# Designing a nanobody against SpoIIID

The target is the sporulation transcriptional regulator SpoIIID from Bacillota.

Target sequence: MQNYIRKRAVRIAQHIIQTTDTVRQTAEVFGISKSTVHKDVSERLPRINKQLAEEVKQVLDKNKAERHLRGGEATRQKYAHYTSSQLQTNSNSFK

Starting nanobody, numbered sequentially along the chain: EVQLVESGGGVVQPGGSLRLSCAASGSLENIIRMAWYRQAPGKQRELVALIFNDDDTKSADSVKGRFTISRVNAKDTVYLQMNSLRPEDTALYYCYMVDAVDRRSRRYWGQGTLVTVSS

Folding the sequences together gives this model.
Amino acid sequence: MQNYIRKRAVRIAQHIIQTTDTVRQTAEVFGISKSTVHKDVSERLPRINKQLAEEVKQVLDKNKAERHLRGGEATRQKYAHYTSSQLQTNSNSFK
Amino acid sequence: EVQLVESGGGVVQPGGSLRLSCAASGSLENIIRMAWYRQAPGKQRELVALIFNDDDTKSADSVKGRFTISRVNAKDTVYLQMNSLRPEDTALYYCYMVDAVDRRSRRYWGQGTLVTVSS
Repeated sequence: MQNYIRKRAVRIAQHIIQTTDTVRQTAEVFGISKSTVHKDVSERLPRINKQLAEEVKQVLDKNKAERHLRGGEATRQKYAHYTSSQLQTNSNSFK
Repeated sequence: EVQLVESGGGVVQPGGSLRLSCAASGSLENIIRMAWYRQAPGKQRELVALIFNDDDTKSADSVKGRFTISRVNAKDTVYLQMNSLRPEDTALYYCYMVDAVDRRSRRYWGQGTLVTVSS
């Protein structure tokens, strides 16, 4: 595994643990695809640091379980976005 | 509410340089990400450069070697040094920061500063 990919996977993991961001939100922050984020934390990270991979998985599983509870929040907080149409940014959009 | 204030935009000739700066108007508790994005007319907003907590950086391929993101550790301030500017760099440039508090995040966007590179 190339060093830059290993470093990226760890940085993505630390970000998700610190912020509880979804895969989509994390992809936006890092300027990469959602599939790259997912592969880094689901396939690559367990080979690098199994405990960190488990912590990230718990965050993402909780986000998935709470998805419909959060569905209106992004619209109210930042209609922003969108990126944009949404915009998003968008980010921003957040949605 | 915290606001991000960008400055340094303007009109410049191709091959010229500009330095953008961005400062937070209020106190942020734990800034974990600072970045610059840009949006050209008719295009989607794109990441230009990102700086990590250890001062390592990532830049879009289109600006590698020409743009450098940096920050001042004691301040909530981020810079973008733009060299060898091209007409395709013309865009509205946005400052972006993520503040992480108690395992939550708040995202802040600046209003944008316009950079025009006239051919």

Every structure and every effect on binding here is computed rather than measured.

## 1. I32H/R33I/V98I

In the binder's CDR1, Ile32 grazes the target's His15, Gln18 and Thr19, and Arg33 packs against His15 and Val29. Val98 in CDR3 has no stable contact. Is this variant predicted to bind better, worse or the same as the start?

Result: Better, and it becomes the best design so far. The pose shifts, and His32 hydrogen-bonds to the target's His15, while both new isoleucines make only light contact. That bond may help, but no single swap can be credited.

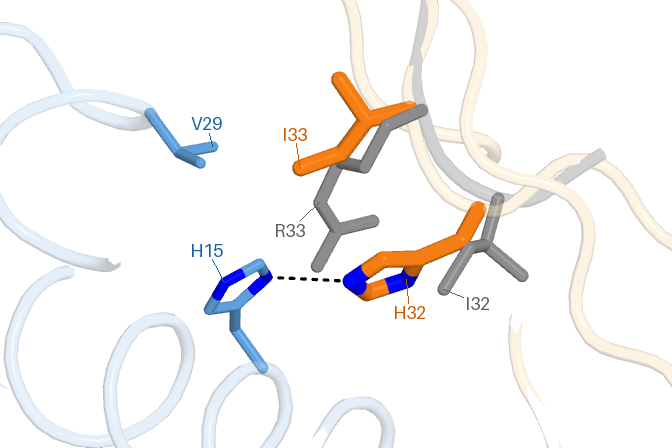
R33I and I32H near the target's His15 and Val29, with the old binder overlaid on the new pose, old side chains gray, new ones orange and target residues blue. Only one of the repeated predictions is pictured each time, with dashes for its possible hydrogen bonds; a bond that most other predictions lack is treated as absent in the text.

## 2. Y108V

The binder's Tyr108, in CDR3, has no lasting contact with the target. Is Y108V likely to reinforce the interaction?

Result: No, it likely undermines it. No reliable pose emerges, and the contacts do not explain why.

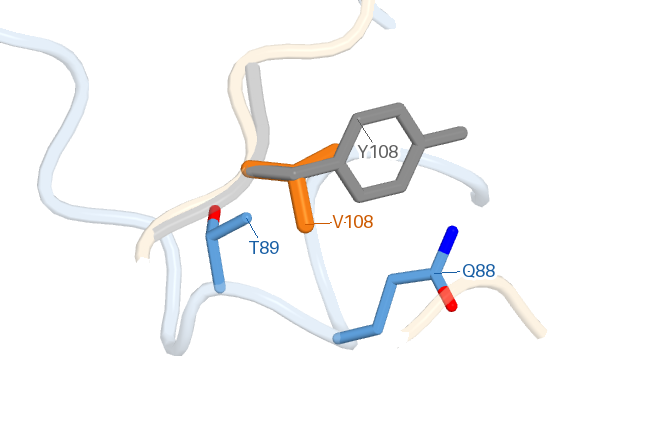
Y108V overlaid on the earlier design's pose, with the target's Gln88 and Thr89.

## 3. K58M

Lys58 in the binder's CDR2 only brushes the target's Phe30, Gly31 and Ile32. How does K58M affect the computed thermodynamic favourability of binding?

Result: It goes up sharply, and the swap is kept. In a shifted pose, Met58 packs against the target's Arg8, Arg11 and Phe30. Methionine probably suits an aromatic ring and the hydrocarbon stems of arginines, whose positive charge would repel lysine.

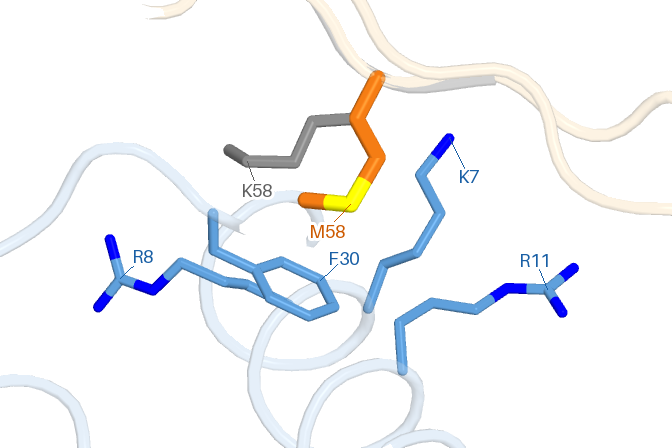
K58M with the target's Lys7, Arg8, Arg11 and Phe30, the old binder overlaid on the new pose.

## 4. Y108L

The binder's Tyr108 still makes no consistent contact. How would binding shift with leucine there?

Result: It would probably stay about level, and the swap is not kept. The pose moves, but Leu108 finds no partner. The aromatic ring appears dispensable, although valine was tolerated less well.

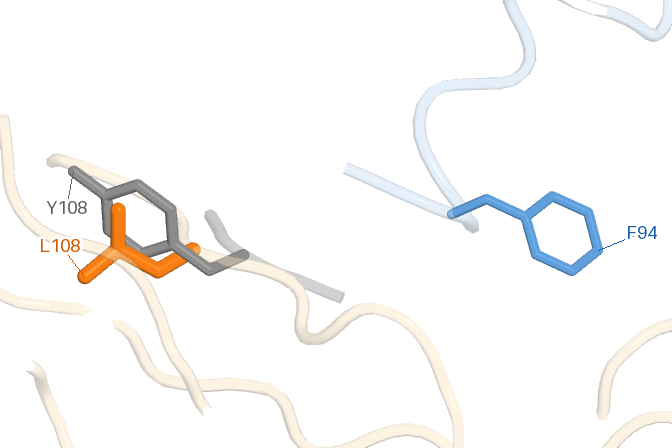
Y108L with the target's Phe94.

## 5. I31M/S105A

Neither Ile31 in the binder's CDR1 nor Ser105 in CDR3 now holds a steady contact. Does this pair of swaps sacrifice predicted binding strength?

Result: No, it improves, and both are carried forward. Ala105 packs against the target's Thr19, while Met31 stays unengaged. As the pose adjusts, the binder's His32 gains a hydrogen bond to Gln18, and its Arg103 backbone gains one to Thr20. A small methyl group may let the loop settle, though the two swaps cannot be separated.

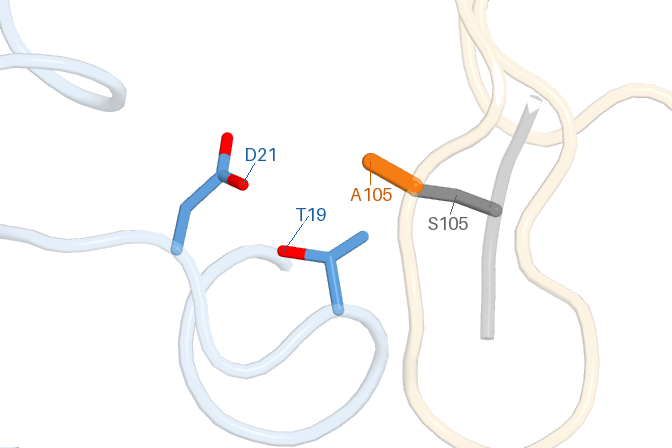
S105A with the target's Thr19 and Asp21, the old binder overlaid on the new pose.

## 6. R106T

Arg106 in the binder's CDR3 has no regular partner on the target. Is R106T predicted to be better, worse or the same as the best design so far?

Result: About the same, so Arg106 stays. Threonine makes no stable contact either, suggesting that this side chain contributes little.

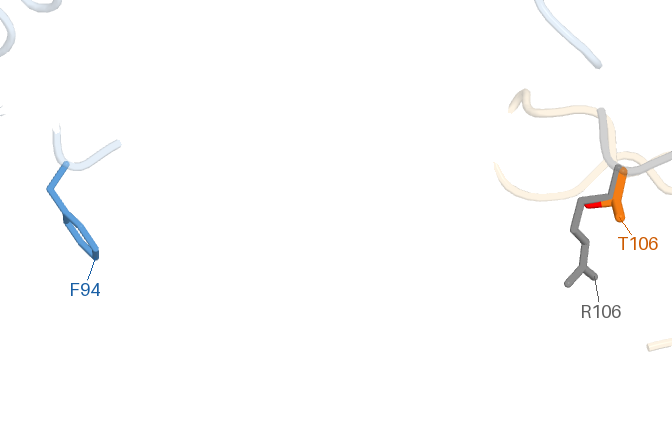
R106T with the target's Phe94.

## 7. I98F/R107K

In CDR3, the binder's Ile98 packs against the target's Val29, and its Arg107 forms a salt bridge with Asp21. Are these swaps likely to reinforce the interaction?

Result: No, they likely undermine it severely. The variant has no dependable pose. Lysine keeps the charge, so crowding by phenylalanine is a plausible cause, but either swap could contribute.

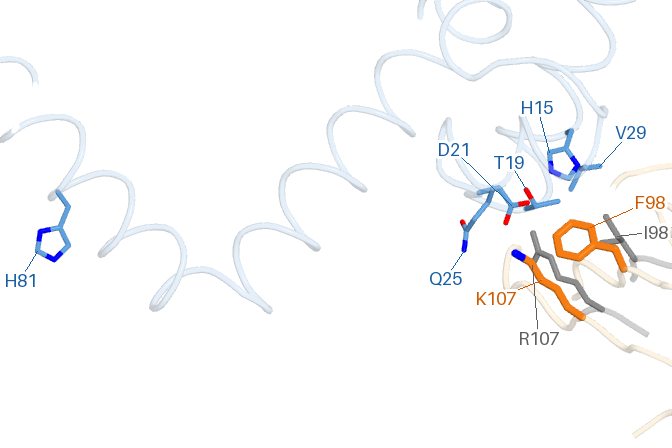
I98F/R107K with target residues including His15, Thr19, Asp21 and Val29.

## 8. T57Y

Thr57 in the binder's CDR2 hydrogen-bonds through its backbone to the target's Lys7. What does T57Y do to the computed favourability of binding?

Result: It is essentially unaffected, and the swap is left behind. Tyr57 makes the same bond, as one might expect when the contact belongs to the main chain.

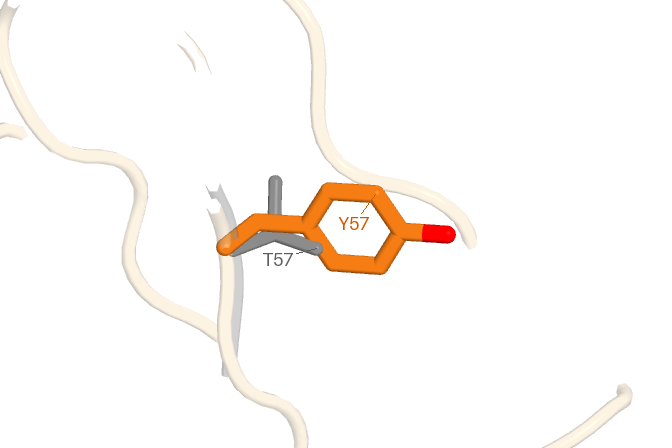
T57Y, with no target residue close enough to be drawn.

## 9. I98T

The binder's Ile98 rests against the target's Val29. How would binding shift with threonine in its place?

Result: It would likely weaken. Thr98 holds no steady contact, and the binder also loses packing from His32 to Gln18 and from Met58 to Phe30. Smaller and more polar, threonine probably fills this hydrophobic spot poorly.

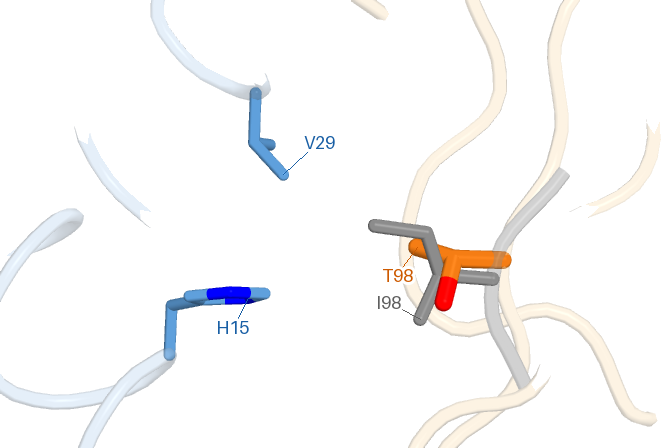
I98T with the target's His15 and Val29.

## 10. R107L

The binder's Arg107 pairs with the target's Asp21. Does R107L sacrifice predicted binding strength?

Result: Yes, a great deal. The pose changes, Leu107 packs against the target's Tyr79, and the binder's Tyr96 bonds to the backbone of Val29. Neither contact seems to replace the salt bridge, and this lone swap points to Arg107 as an anchor.

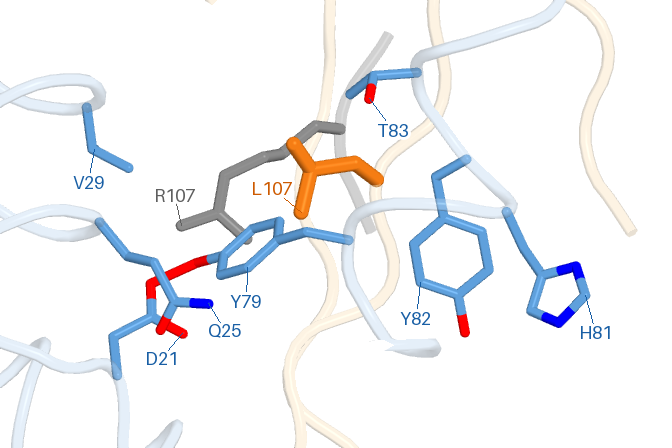
R107L with target residues including Asp21, Gln25 and Tyr79.

## 11. F52M/M58Y/A105I

In the binder's CDR2, Phe52 packs against the target's Arg11 and Phe30, and Met58 against Arg8 and Phe30. Its Ala105 touches Thr19. Is this variant predicted to be better, worse or the same?

Result: Far worse. Ile105 still meets the target's Thr19, but Met52 retains only Arg11, and Tyr58 makes glancing contacts. The shifted binder also loses its Asp54 salt bridge and hydrogen bonds from His32 and Tyr37. Looser packing around the target's Phe30 may be part of the cause.

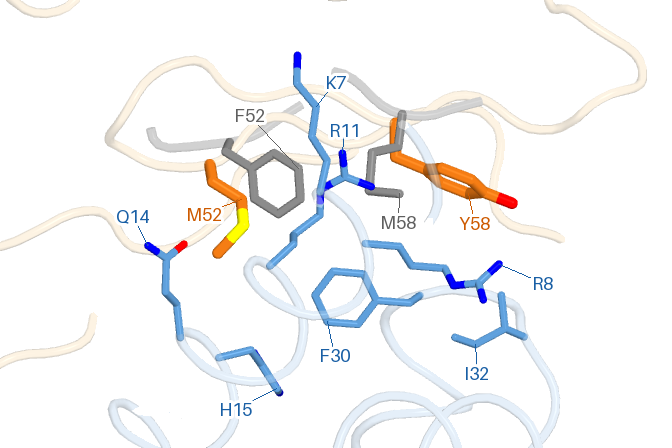
M58Y and F52M with target residues including Arg8, Arg11 and Phe30.

## 12. L50D/D54L/R107Y

In CDR2, the binder's Leu50 lies against the target's Phe30, and its Asp54 pairs with Arg11. Its Arg107 pairs with Asp21. Are these swaps likely to reinforce the interaction?

Result: No, they likely undermine it badly. Asp50 takes over a salt bridge to the target's Arg11, Leu54 is unengaged, and Tyr107 hydrogen-bonds to Asp21. The binder's framework Leu47 and Tyr37 lose their contacts. Placing a charge by the hydrophobic patch while removing one opposite Asp21 probably costs more than the new bridge returns.

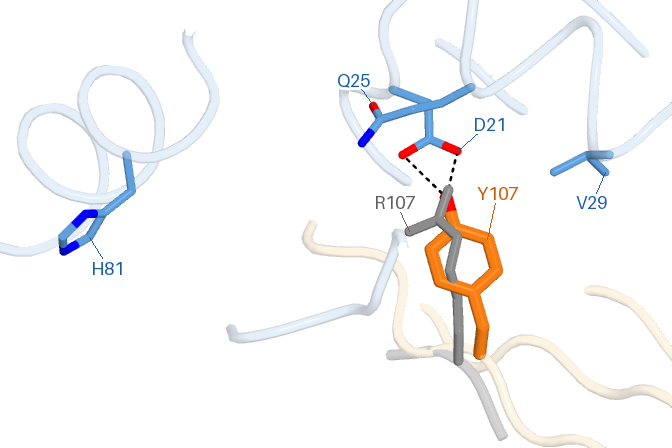
R107Y with the target's Asp21, Gln25, Val29 and His81.

## 13. R103M/A105S/R107K

The binder's Arg103, in CDR3, hydrogen-bonds to the backbone of the target's Ile17, and both packs against Thr20 and bonds to it through its own backbone. Its Ala105 meets Thr19, and its Arg107 meets Asp21. How does the computed favourability respond to these swaps?

Result: It goes down. Much survives in the shifted pose: Met103 holds the target's Thr20, Ser105 keeps Thr19 and bonds to Asp21, and Lys107 preserves the salt bridge. The loss may reflect the missing Ile17 bond, or the binder's Ala100 slipping off Gln18.

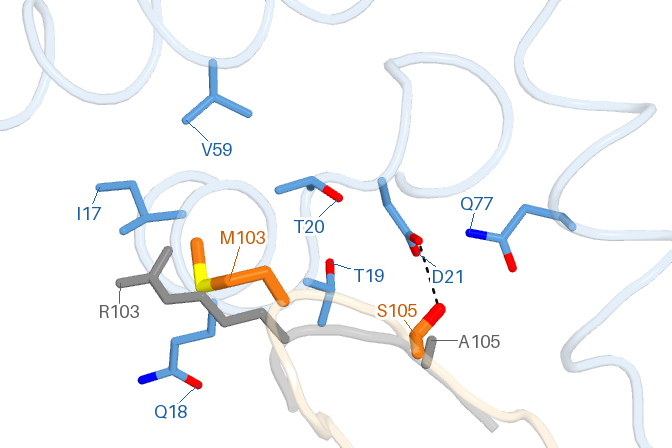
R103M and A105S with target residues including Ile17, Thr19, Thr20 and Asp21.

## 14. I98F/R107H

Again, the binder's Ile98 contacts the target's Val29, and its Arg107 contacts Asp21. How would binding shift with phenylalanine and histidine?

Result: It would likely weaken greatly. The binder repositions, with Phe98 against the target's His15 and Thr19 and His107 just skimming Gln25. The binder's Arg103 loses its bond to Thr20, and its Ala105 leaves Thr19. Short and mostly neutral, histidine seems a poor substitute for arginine, and phenylalanine may displace the loop.

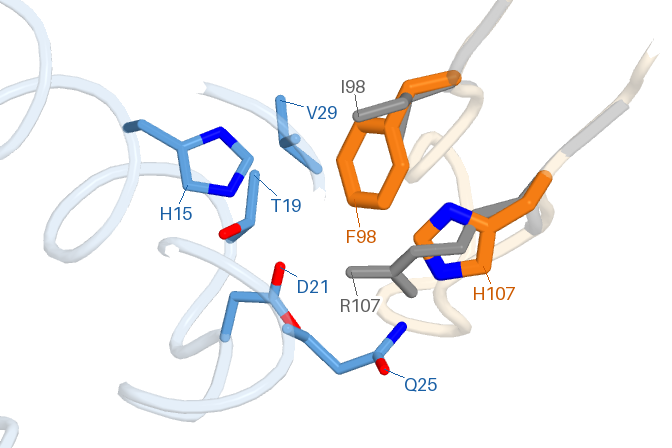
I98F/R107H with target residues including His15, Thr19, Asp21 and Gln25, the old binder overlaid on the new pose.

## 15. D54W/A100Q/R104H

The binder's Asp54 pairs with the target's Arg11. In CDR3, its Ala100 packs against Gln18, and its Arg104 grazes Gln18 and Thr19. Do these swaps sacrifice predicted strength?

Result: Yes, heavily. The pose shifts, Trp54 lies against the target's Gln14, Gln100 hardly reaches Gln18, and His104 has no stable partner. The binder's Asp56 also loses its bridge to Lys7. Weaker charge pairing may explain part of the drop.

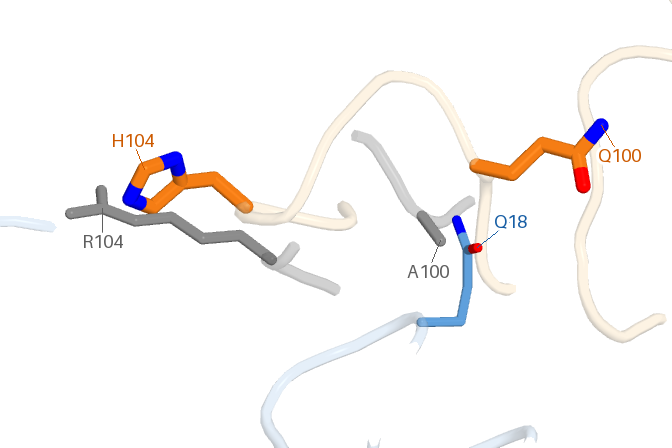
R104H and A100Q with the target's Gln18, the old binder overlaid on the new pose.

## 16. A105M/R107Y

The binder's Ala105 sits against the target's Thr19, near the bridge from its Arg107 to Asp21. Is this variant predicted to be better, worse or the same?

Result: Much worse. Met105 reaches the target's Gln18 and Thr19, and Tyr107 hydrogen-bonds to Asp21, but the pose moves and the binder's Arg103 loses its bond to Thr20. A neutral hydrogen bond probably cannot match the salt bridge, and bulk at 105 may add strain.

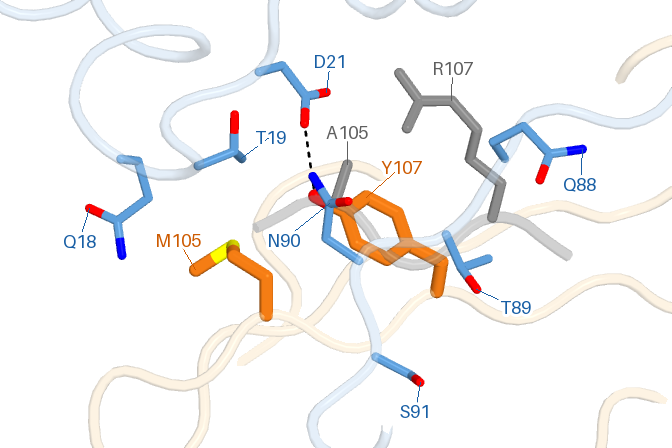
R107Y and A105M with target residues including Gln18, Thr19 and Asp21.

## 17. F52L/D54R/R103W

The binder's Phe52 contacts the target's Arg11 and Phe30, its Asp54 pairs with Arg11, and its Arg103 holds Ile17 and Thr20. Are these swaps likely to reinforce the interaction?

Result: No, they likely undermine it considerably. Leu52 keeps only the target's Arg11, Arg54 finds no partner, and Trp103 scarcely meets Thr20. The repositioned binder gains hydrogen bonds to Gln18 and Arg11 but loses both links to Lys7. Reversing a charge beside this basic patch is one plausible cause.

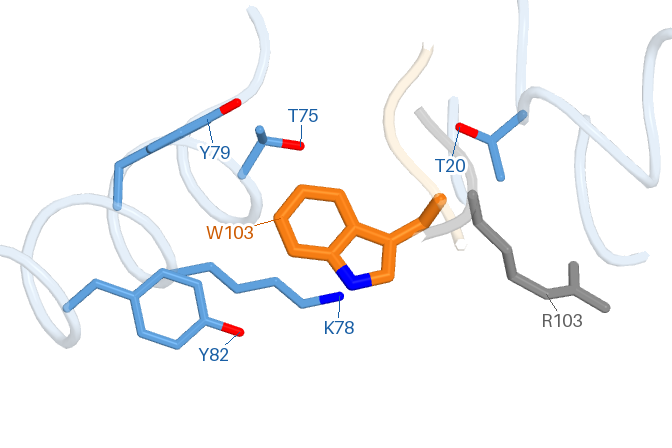
R103W with target residues including Thr20, Lys78 and Tyr79, the old binder overlaid on the new pose.

## 18. F52L/D56M/A105I

In CDR2, the binder's Asp56 forms salt bridges with the target's Lys7 and Arg11, and its Phe52 packs against Arg11 and Phe30. Its Ala105 touches Thr19. How do these swaps affect computed favourability?

Result: It falls steeply. In a shifted pose, Met56 packs against the target's Tyr4, Lys7, Arg8 and Arg11, and Ile105 against Gln18 and Thr19, while Leu52 misses Phe30. The binder's Ile98 also leaves Val29. Broader packing apparently fails to make up for the lost salt bridges and aromatic contact.

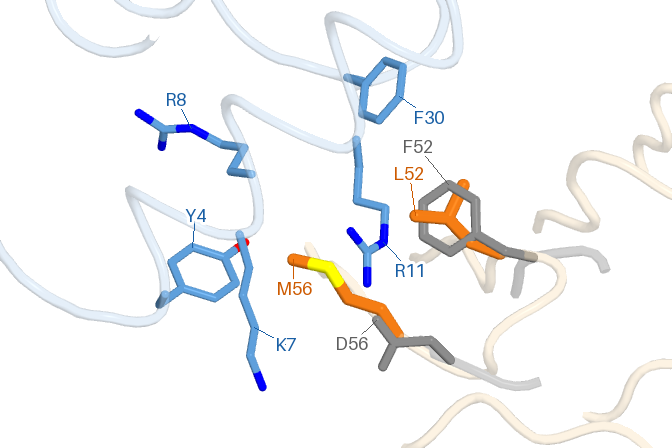
D56M and F52L with the target's Tyr4, Lys7, Arg8, Arg11 and Phe30.

## What the target wants

The best design overall is variant 5, which carries I31M/I32H/R33I/K58M/V98I/S105A and is predicted to bind far better than the start.

Its sequence: EVQLVESGGGVVQPGGSLRLSCAASGSLENMHIMAWYRQAPGKQRELVALIFNDDDTMSADSVKGRFTISRVNAKDTVYLQMNSLRPEDTALYYCYMIDAVDRRARRYWGQGTLVTVSS

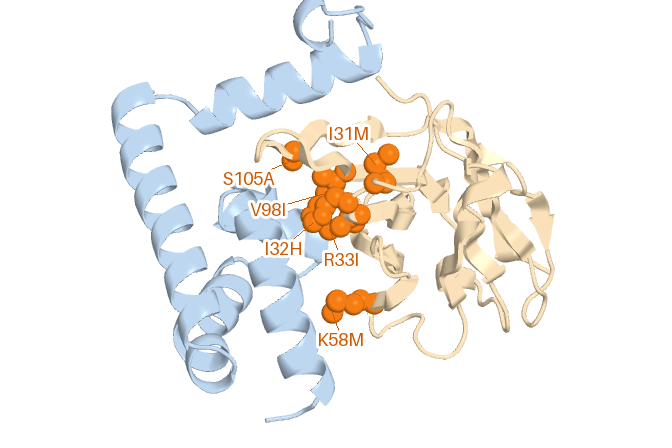
The whole complex, with the target pale blue, the binder pale orange and the side chains that differ from the start as orange spheres.

The predictions favor a hydrophobic cover for the target's Val29 and Phe30. The binder's Ile33, Leu47, Leu50, Phe52 and Met58 gather around Phe30, Ile98 meets Val29, and Tyr37 bonds to the target's backbone nearby. Lone swaps support methionine over lysine at 58 and isoleucine over threonine at 98.

On either side, they favor complementary charges: the binder's Asp54 and Asp56 facing the target's Lys7 and Arg11, and its Arg107 facing Asp21. The binder's His32 adds hydrogen bonds to His15 and Gln18, its Arg103 holds Ile17 and Thr20, and its small Ala100 and Ala105 fit against Gln18 and Thr19.

The predictions argue against trading salt bridges for packing, removing the ring at binder position 52, or adding bulk at 98 or 105, though most of that evidence comes from combined swaps. Binder positions 57 and 106 each tolerate the one swap tried, while 108 accepts leucine but fares worse with valine.